Designing a minibinder against Ferrovibrio 7,8-dihydroneopterin aldolase

The starting design was a 64-residue helical minibinder that rested its second and third helices, and the loop between them, against a mostly loop-built patch of 7,8-dihydroneopterin aldolase from Ferrovibrio. All structures and changes in binding described here came from prediction, not measurement.

Target sequence: MTIHDRARAAWAEIPVPAITEASRPARRVFVRDLLLDALIGVYPEELTRAQKVLINMDLWVAETPGQPPRSYAEVVCYDNLVQRTKALLAEGHVGLVETLAERLAGLCLDDPRVLRTRVRVEKPDAIAEAAGVGVEIERRRG

Starting design: GKSIEEEFIEYFKKEVKTLEDLFEAFQKIIKEHKVKKNSKEYKKFVEVYEKLFKILKRRERRRQ

The binder's second helix faced the target's V42, L47 and H93 to L96, while its third ran along the target's V42, Y43, P44, L47 and T48. Its connecting loop reached the target's L39. Every mutation below was made in the binder, on the working design, meaning the best one up to that point.

The first variant, G1S+I55E+E60I, changed residues that had no lasting contact with the target. In this model, it appeared to leave the binder no better or worse at binding. The replacements also stayed clear of the target, which probably explained the indifference, and they were not kept.

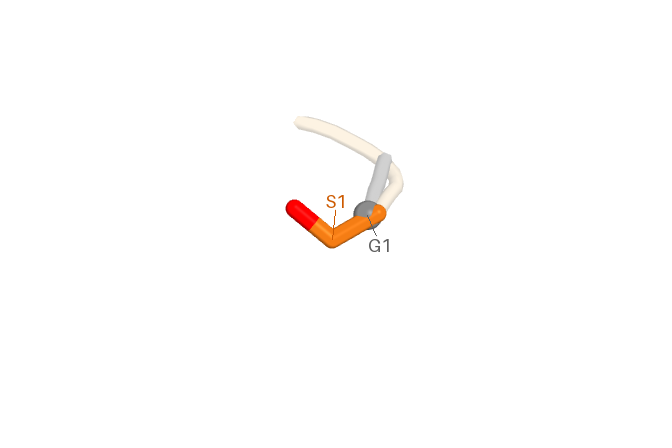
G1S, with no target residue near enough to draw; in the close-ups, old side chains are gray, new ones orange and target residues blue. The close-ups each come from a single predicted structure, whose polar contacts are dashed; a bond that most other predictions lack is treated as absent in the text.

E20G+Q27A+Y49E replaced E20, which lay against the target's L96, Q27, which hydrogen-bonded to the target's H93 backbone, and Y49, which bonded to the target's V42 backbone and covered its V42, P44 and L47. This binder was predicted to bind far less avidly than the working design. It could not be placed reliably on the target. Putting a charge on a nonpolar patch while trimming other contacts was a plausible cause.

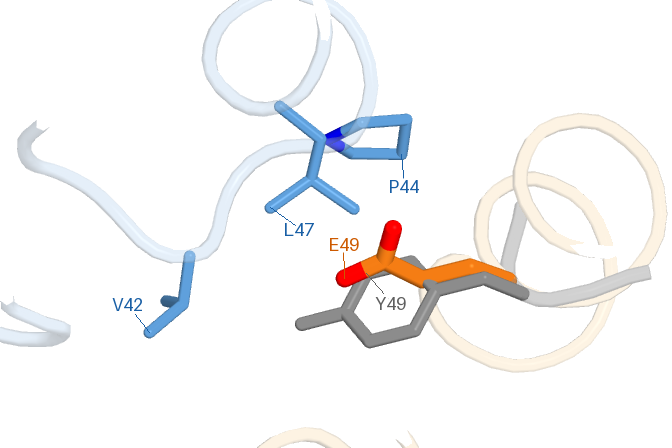
Y49E, laid onto the earlier design's pose, with the target's V42, P44 and L47.

E20N+V46M+F53I altered E20 again, along with V46, beside the target's T48, and F53, against the target's Y43 and P44. The model expected binding to fall. N20 and I53 kept the old partners, M46 shifted to the target's P44 and L47, and binder K57 reached the target's Y43. However, binder Q27 and Y42 lost their hydrogen bonds to the target backbone, suggesting that the reshaped side chains disturbed the fit.

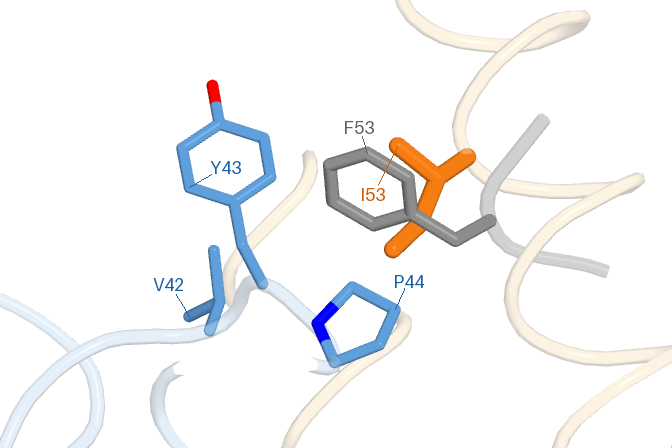
F53I with the target's V42, Y43 and P44.

K37A+Y49F+E50L changed K37, which touched the target's L39, the hydrogen-bonding Y49, and E50, which met the target's P44. Per the model, it probably impaired recognition severely. No trustworthy pose emerged. Phenylalanine retains tyrosine's ring without its hydroxyl, so the bond to the target's V42 may have mattered, though the other mutations could have contributed.

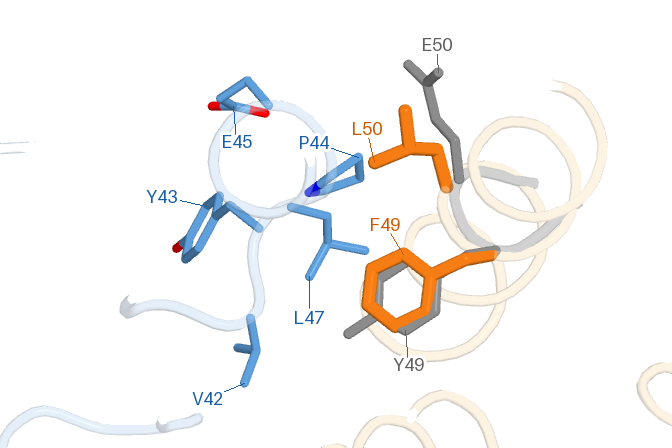
Y49F+E50L, laid onto the earlier design's pose, with the target's V42, Y43, P44, E45 and L47.

E20V+Q27M+K37Q replaced the residues facing the target's L96, H93 and L39, respectively. Its predicted effect was to improve binding, and it became the working design. V20 only grazed the target's L96, M27 lay against the target's H93, and Q37 hydrogen-bonded to the target's L47 backbone. Binder Y42 also settled against that leucine. The new bond and nonpolar contacts may together have outweighed the loss of Q27's bond.

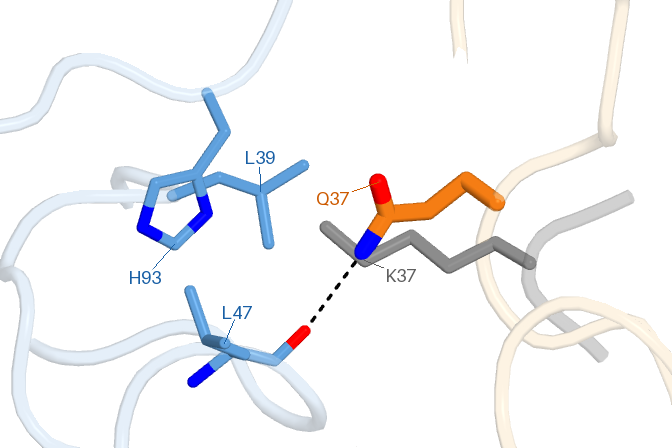
K37Q with the target's L39, L47 and H93.

Q37R+Y42E+F53Y changed Q37 and Y42, both bonded to the target's L47 backbone, and F53, over the target's Y43 and P44. It was likely a setback for predicted binding. Y53 held its place, but R37 simply touched the target's L39 and E42 skimmed the target's T48. Binder V46 and Y49 also shed contacts. Losing the bonds to the target's L47 seemed the likeliest cost.

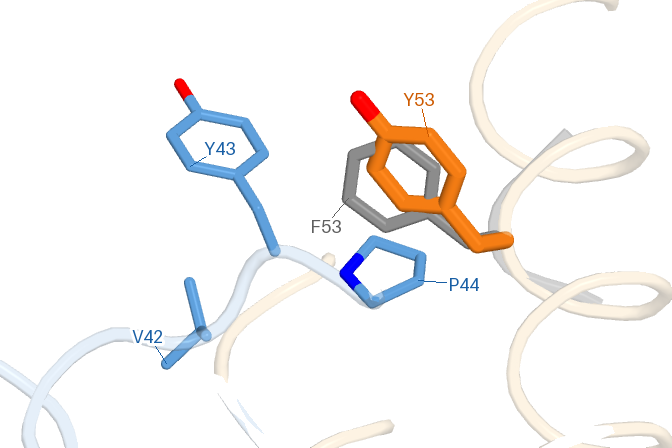
F53Y with the target's V42, Y43 and P44.

Y11L+Q37F paired a change away from the interface with removal of Q37's bond to the target's L47. In this model, it appeared to make a better binder, and both mutations were carried forward. L11 stayed off the target, while F37 rested on the target's L39 and T48, and binder N38 gained a hydrogen bond to the T48 backbone. The ring may have seated the loop more snugly, though Y11L was not tested separately.

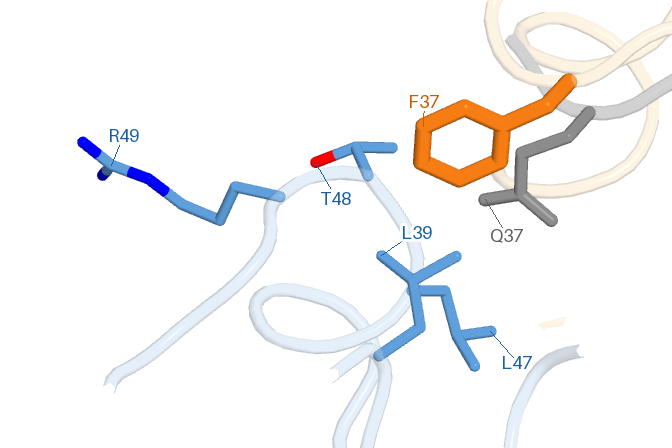
Q37F with the target's L39, L47, T48 and R49.

F8L+F23Y+V35I+K44R changed just one contacting residue, F23, which sat among the target's V42, L47, H93, V94 and G95. This binder was expected to bind more avidly, and it became the working design. Y23 kept those contacts except V94 and added hydrogen bonds to the target's H93 and G95 backbone and the H93 side chain. Its hydroxyl probably satisfied polar groups at the edge of a nonpolar site, although the other mutations, still off the interface, could have helped indirectly.

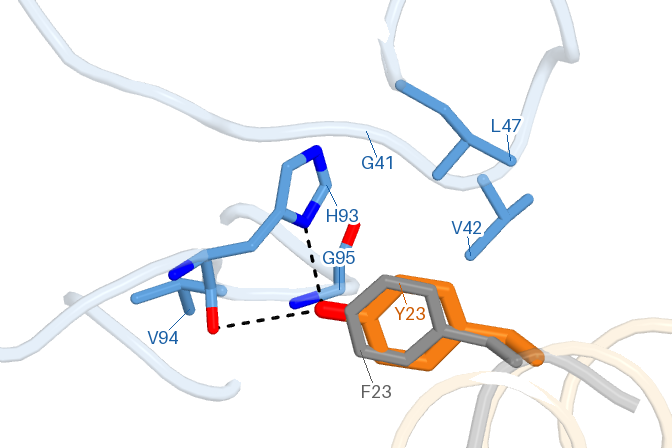
F23Y with the target's G41, V42, L47, H93, V94 and G95.

Y23F+F37Q+E50Q reversed Y23, bonded to the target's H93 and G95, and F37, on the target's L39 and T48, and also changed E50 beside the target's P44. The model expected binding to fall. Q50 kept its contact and Q37 regained the bond to the target's L47, but the hydrogen bonds from position 23 and binder N38 disappeared. This supported the earlier readings of Y23 and F37 without separating them.

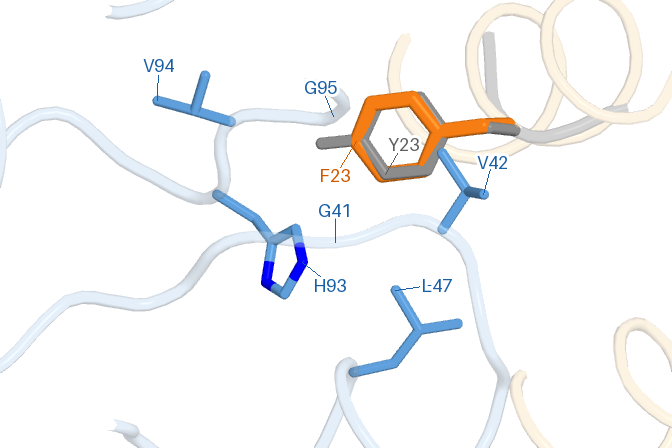
Y23F with the target's G41, V42, L47, H93, V94 and G95.

Y23Q+V46F+F53V replaced Y23 in its site by the target's H93, V46, now touching the target's L47 and T48, and F53, over the target's Y43 and P44. Per the model, recognition probably suffered greatly. The complex had no dependable pose, leaving no contacts to inspect. Removing two rings while forcing another into a valine's space may have spoiled the shape match.

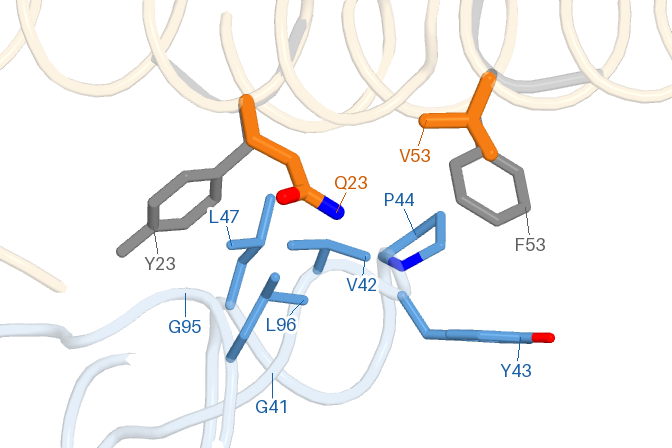
Y23Q+F53V, laid onto the earlier design's pose, with target residues including V42, Y43, P44, L47 and G95.

F26Y+Y42E+Y49A changed three aromatics that touched the target's L47; Y42 and Y49 also bonded to the target backbone. The predicted effect was a large reduction in binding. Y26 still met the leucine, but E42 moved to the target's T48 and A49 hardly reached the target's P44 and L47. Both tyrosine bonds and that of binder N38 vanished, a loss that new contacts from binder L19 to the target's V42 and Y43 apparently could not offset.

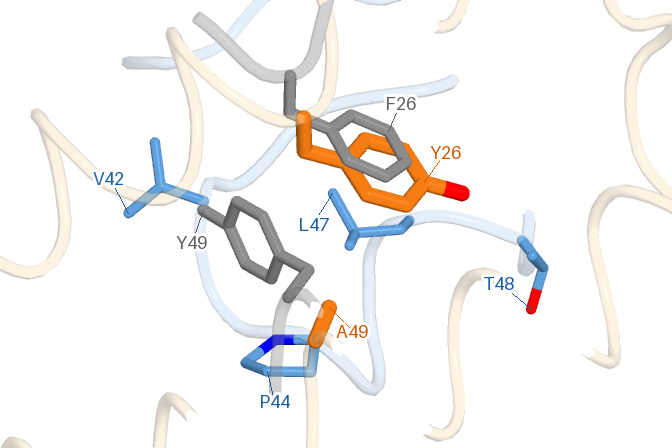
Y49A+F26Y with the target's V42, P44, L47 and T48.

Y49N+E50K+K57D altered Y49 and E50, both against the target's P44, and K57, which brushed the target's Y43. It was likely a major setback for predicted binding. K50 stayed on the proline, D57 lost touch, and binder V46 left the target's L47. N49 only skimmed the target's P44 and L47, probably being too short to reproduce tyrosine's bond to the target's V42.

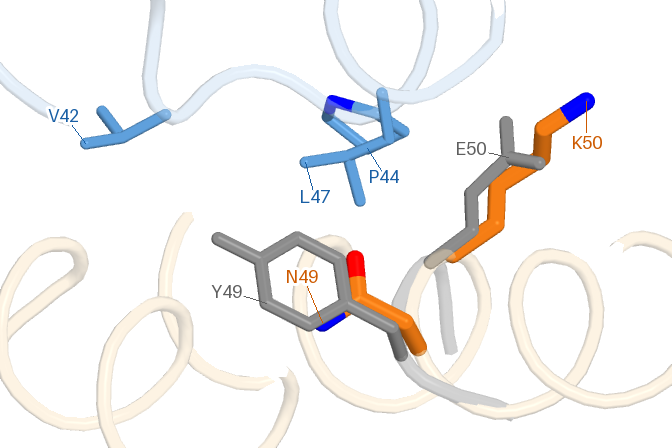
Y49N+E50K with the target's V42, P44 and L47.

F26I+N38D replaced F26, against the target's L47, and N38, bonded to the target's T48 backbone. In this model, it appeared to leave the binder much worse at binding. I26 scarcely reached the leucine, D38 made no lasting contact, and binder F37 swung from the target's L39 and T48 to its H93. Aspartate lacks asparagine's side-chain hydrogen-bond donor, which may have unseated the loop, while isoleucine offered less reach than the ring.

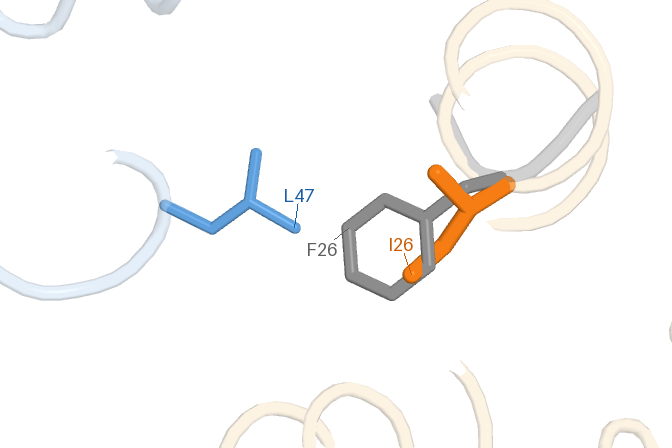
F26I with the target's L47.

Y49A+E50T again changed the neighbors over the target's P44, including the tyrosine bonded to the target's V42. This binder was predicted to bind less avidly. T50 kept the proline contact, A49 lost the target altogether, and binder L19 reached the target's V42 and Y43. The missing tyrosine was the probable cause, though the contacts did not explain why this drop was milder than with other replacements of Y49.

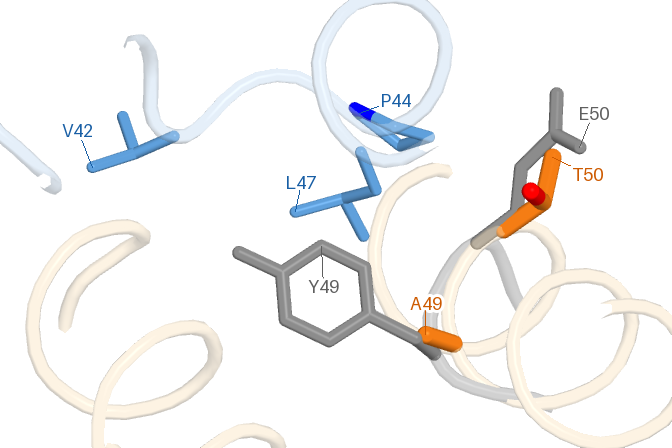
Y49A+E50T with the target's V42, P44 and L47.

F37R+Y42F+E50V replaced F37, on the target's L39 and T48, Y42, bonded to the target's L47, and E50, on the target's P44. The model expected binding to fall. V50 kept its contact, and R37 touched the target's L39 and bonded to its L47 backbone. However, F42 made only glancing contacts and binder N38 lost its bond, suggesting that the Y42 hydroxyl and F37 ring had helped hold this region in place.

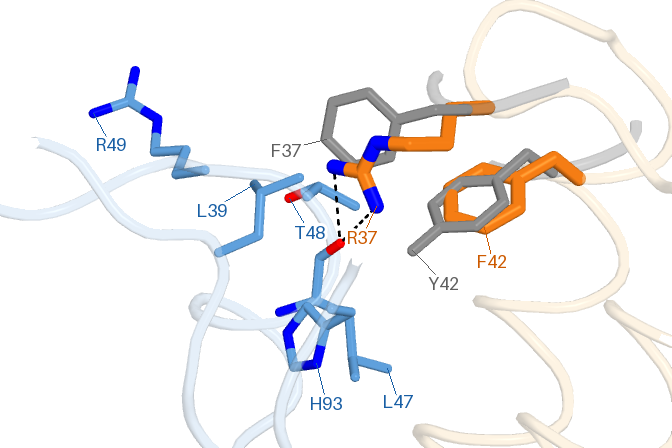
F37R+Y42F with the target's L39, L47, T48, R49 and H93.

K13E+K17E+E50S changed two lysines away from the target and E50, against the target's P44. Per the model, it probably left recognition intact. The new glutamates stayed off the interface and S50 still met the proline, suggesting that position 50 needed neither length nor charge. The working design was unchanged.

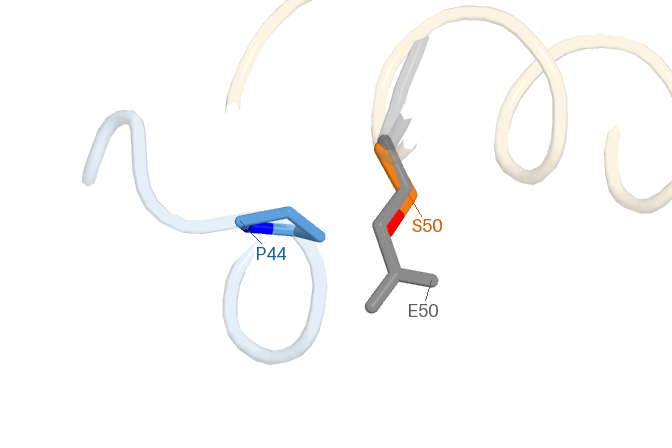
E50S with the target's P44.

Y42E+Y49H replaced the tyrosines bonded to the target's L47 and V42 backbone, respectively. Its predicted effect was to reduce binding sharply. H49 still covered the target's P44 and L47, while E42 only brushed the target's T48. Both bonds were lost, as were the contacts of binder V46 and the bond from binder N38. A ring at position 49 was apparently not enough, at least with Y42 also gone.

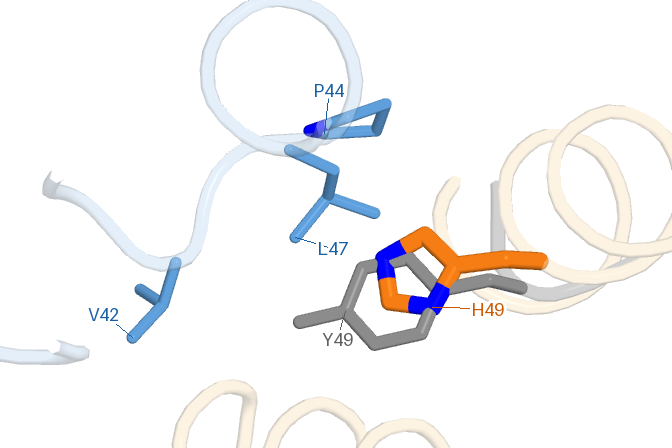
Y49H with the target's V42, P44 and L47.

M27E+Y49Q+F53L changed M27, on the target's H93, Y49, spanning the target's V42, P44 and L47, and F53, on the target's Y43 and P44. It was likely a severe setback for predicted binding. E27 hardly met the histidine, Q49 and L53 retained only the proline, and binder N38 lost its bond. New contacts from binder L19 and Y42 apparently could not replace the broad coverage of the original side chains.

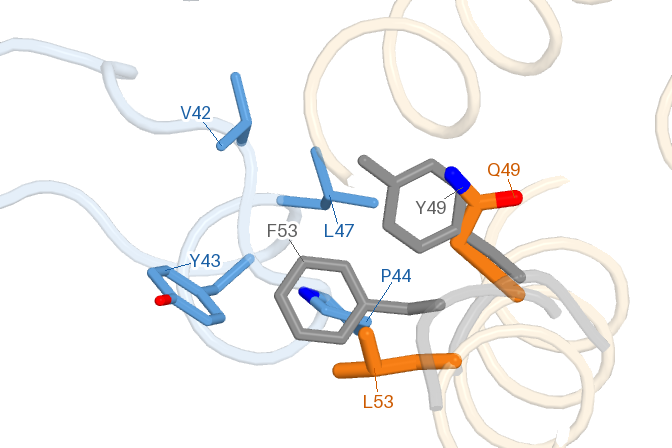
Y49Q+F53L with the target's V42, Y43, P44 and L47.

The best design overall was therefore the one reached with F8L+F23Y+V35I+K44R. Relative to the start it carried F8L+Y11L+E20V+F23Y+Q27M+V35I+K37F+K44R, and it was predicted to bind far better, with a confidently modelled interface.

Final design: GKSIEEELIELFKKEVKTLVDLYEAFMKIIKEHKIKFNSKEYKRFVEVYEKLFKILKRRERRRQ

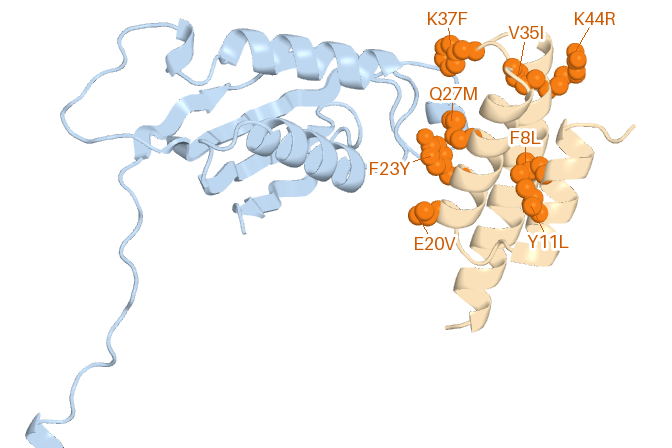
The final complex, with the target pale blue, the binder pale orange and side chains that differ from the start as orange spheres.

For this target, the predictions favored aromatic side chains that cover nonpolar surface while hydrogen-bonding to exposed backbone. Tyrosine suited binder position 23, by the target's H93 and G95, position 42, by the target's L47, and position 49, by the target's V42 and P44. Phenylalanine suited position 26 on the target's L47, position 37 on the target's L39 and T48, and position 53 on the target's Y43 and P44. Binder N38 added a backbone bond, M27 a nonpolar contact with the target's H93, and V46 a compact fit against the target's L47 and T48. Position 50 appeared more forgiving.

The predictions argued against shrinking these rings, removing the tyrosine hydroxyls, or placing acidic residues at binder positions 27, 38, 42 and 49. Because every variant combined mutations, each of these preferences remained an inference from the overall pattern.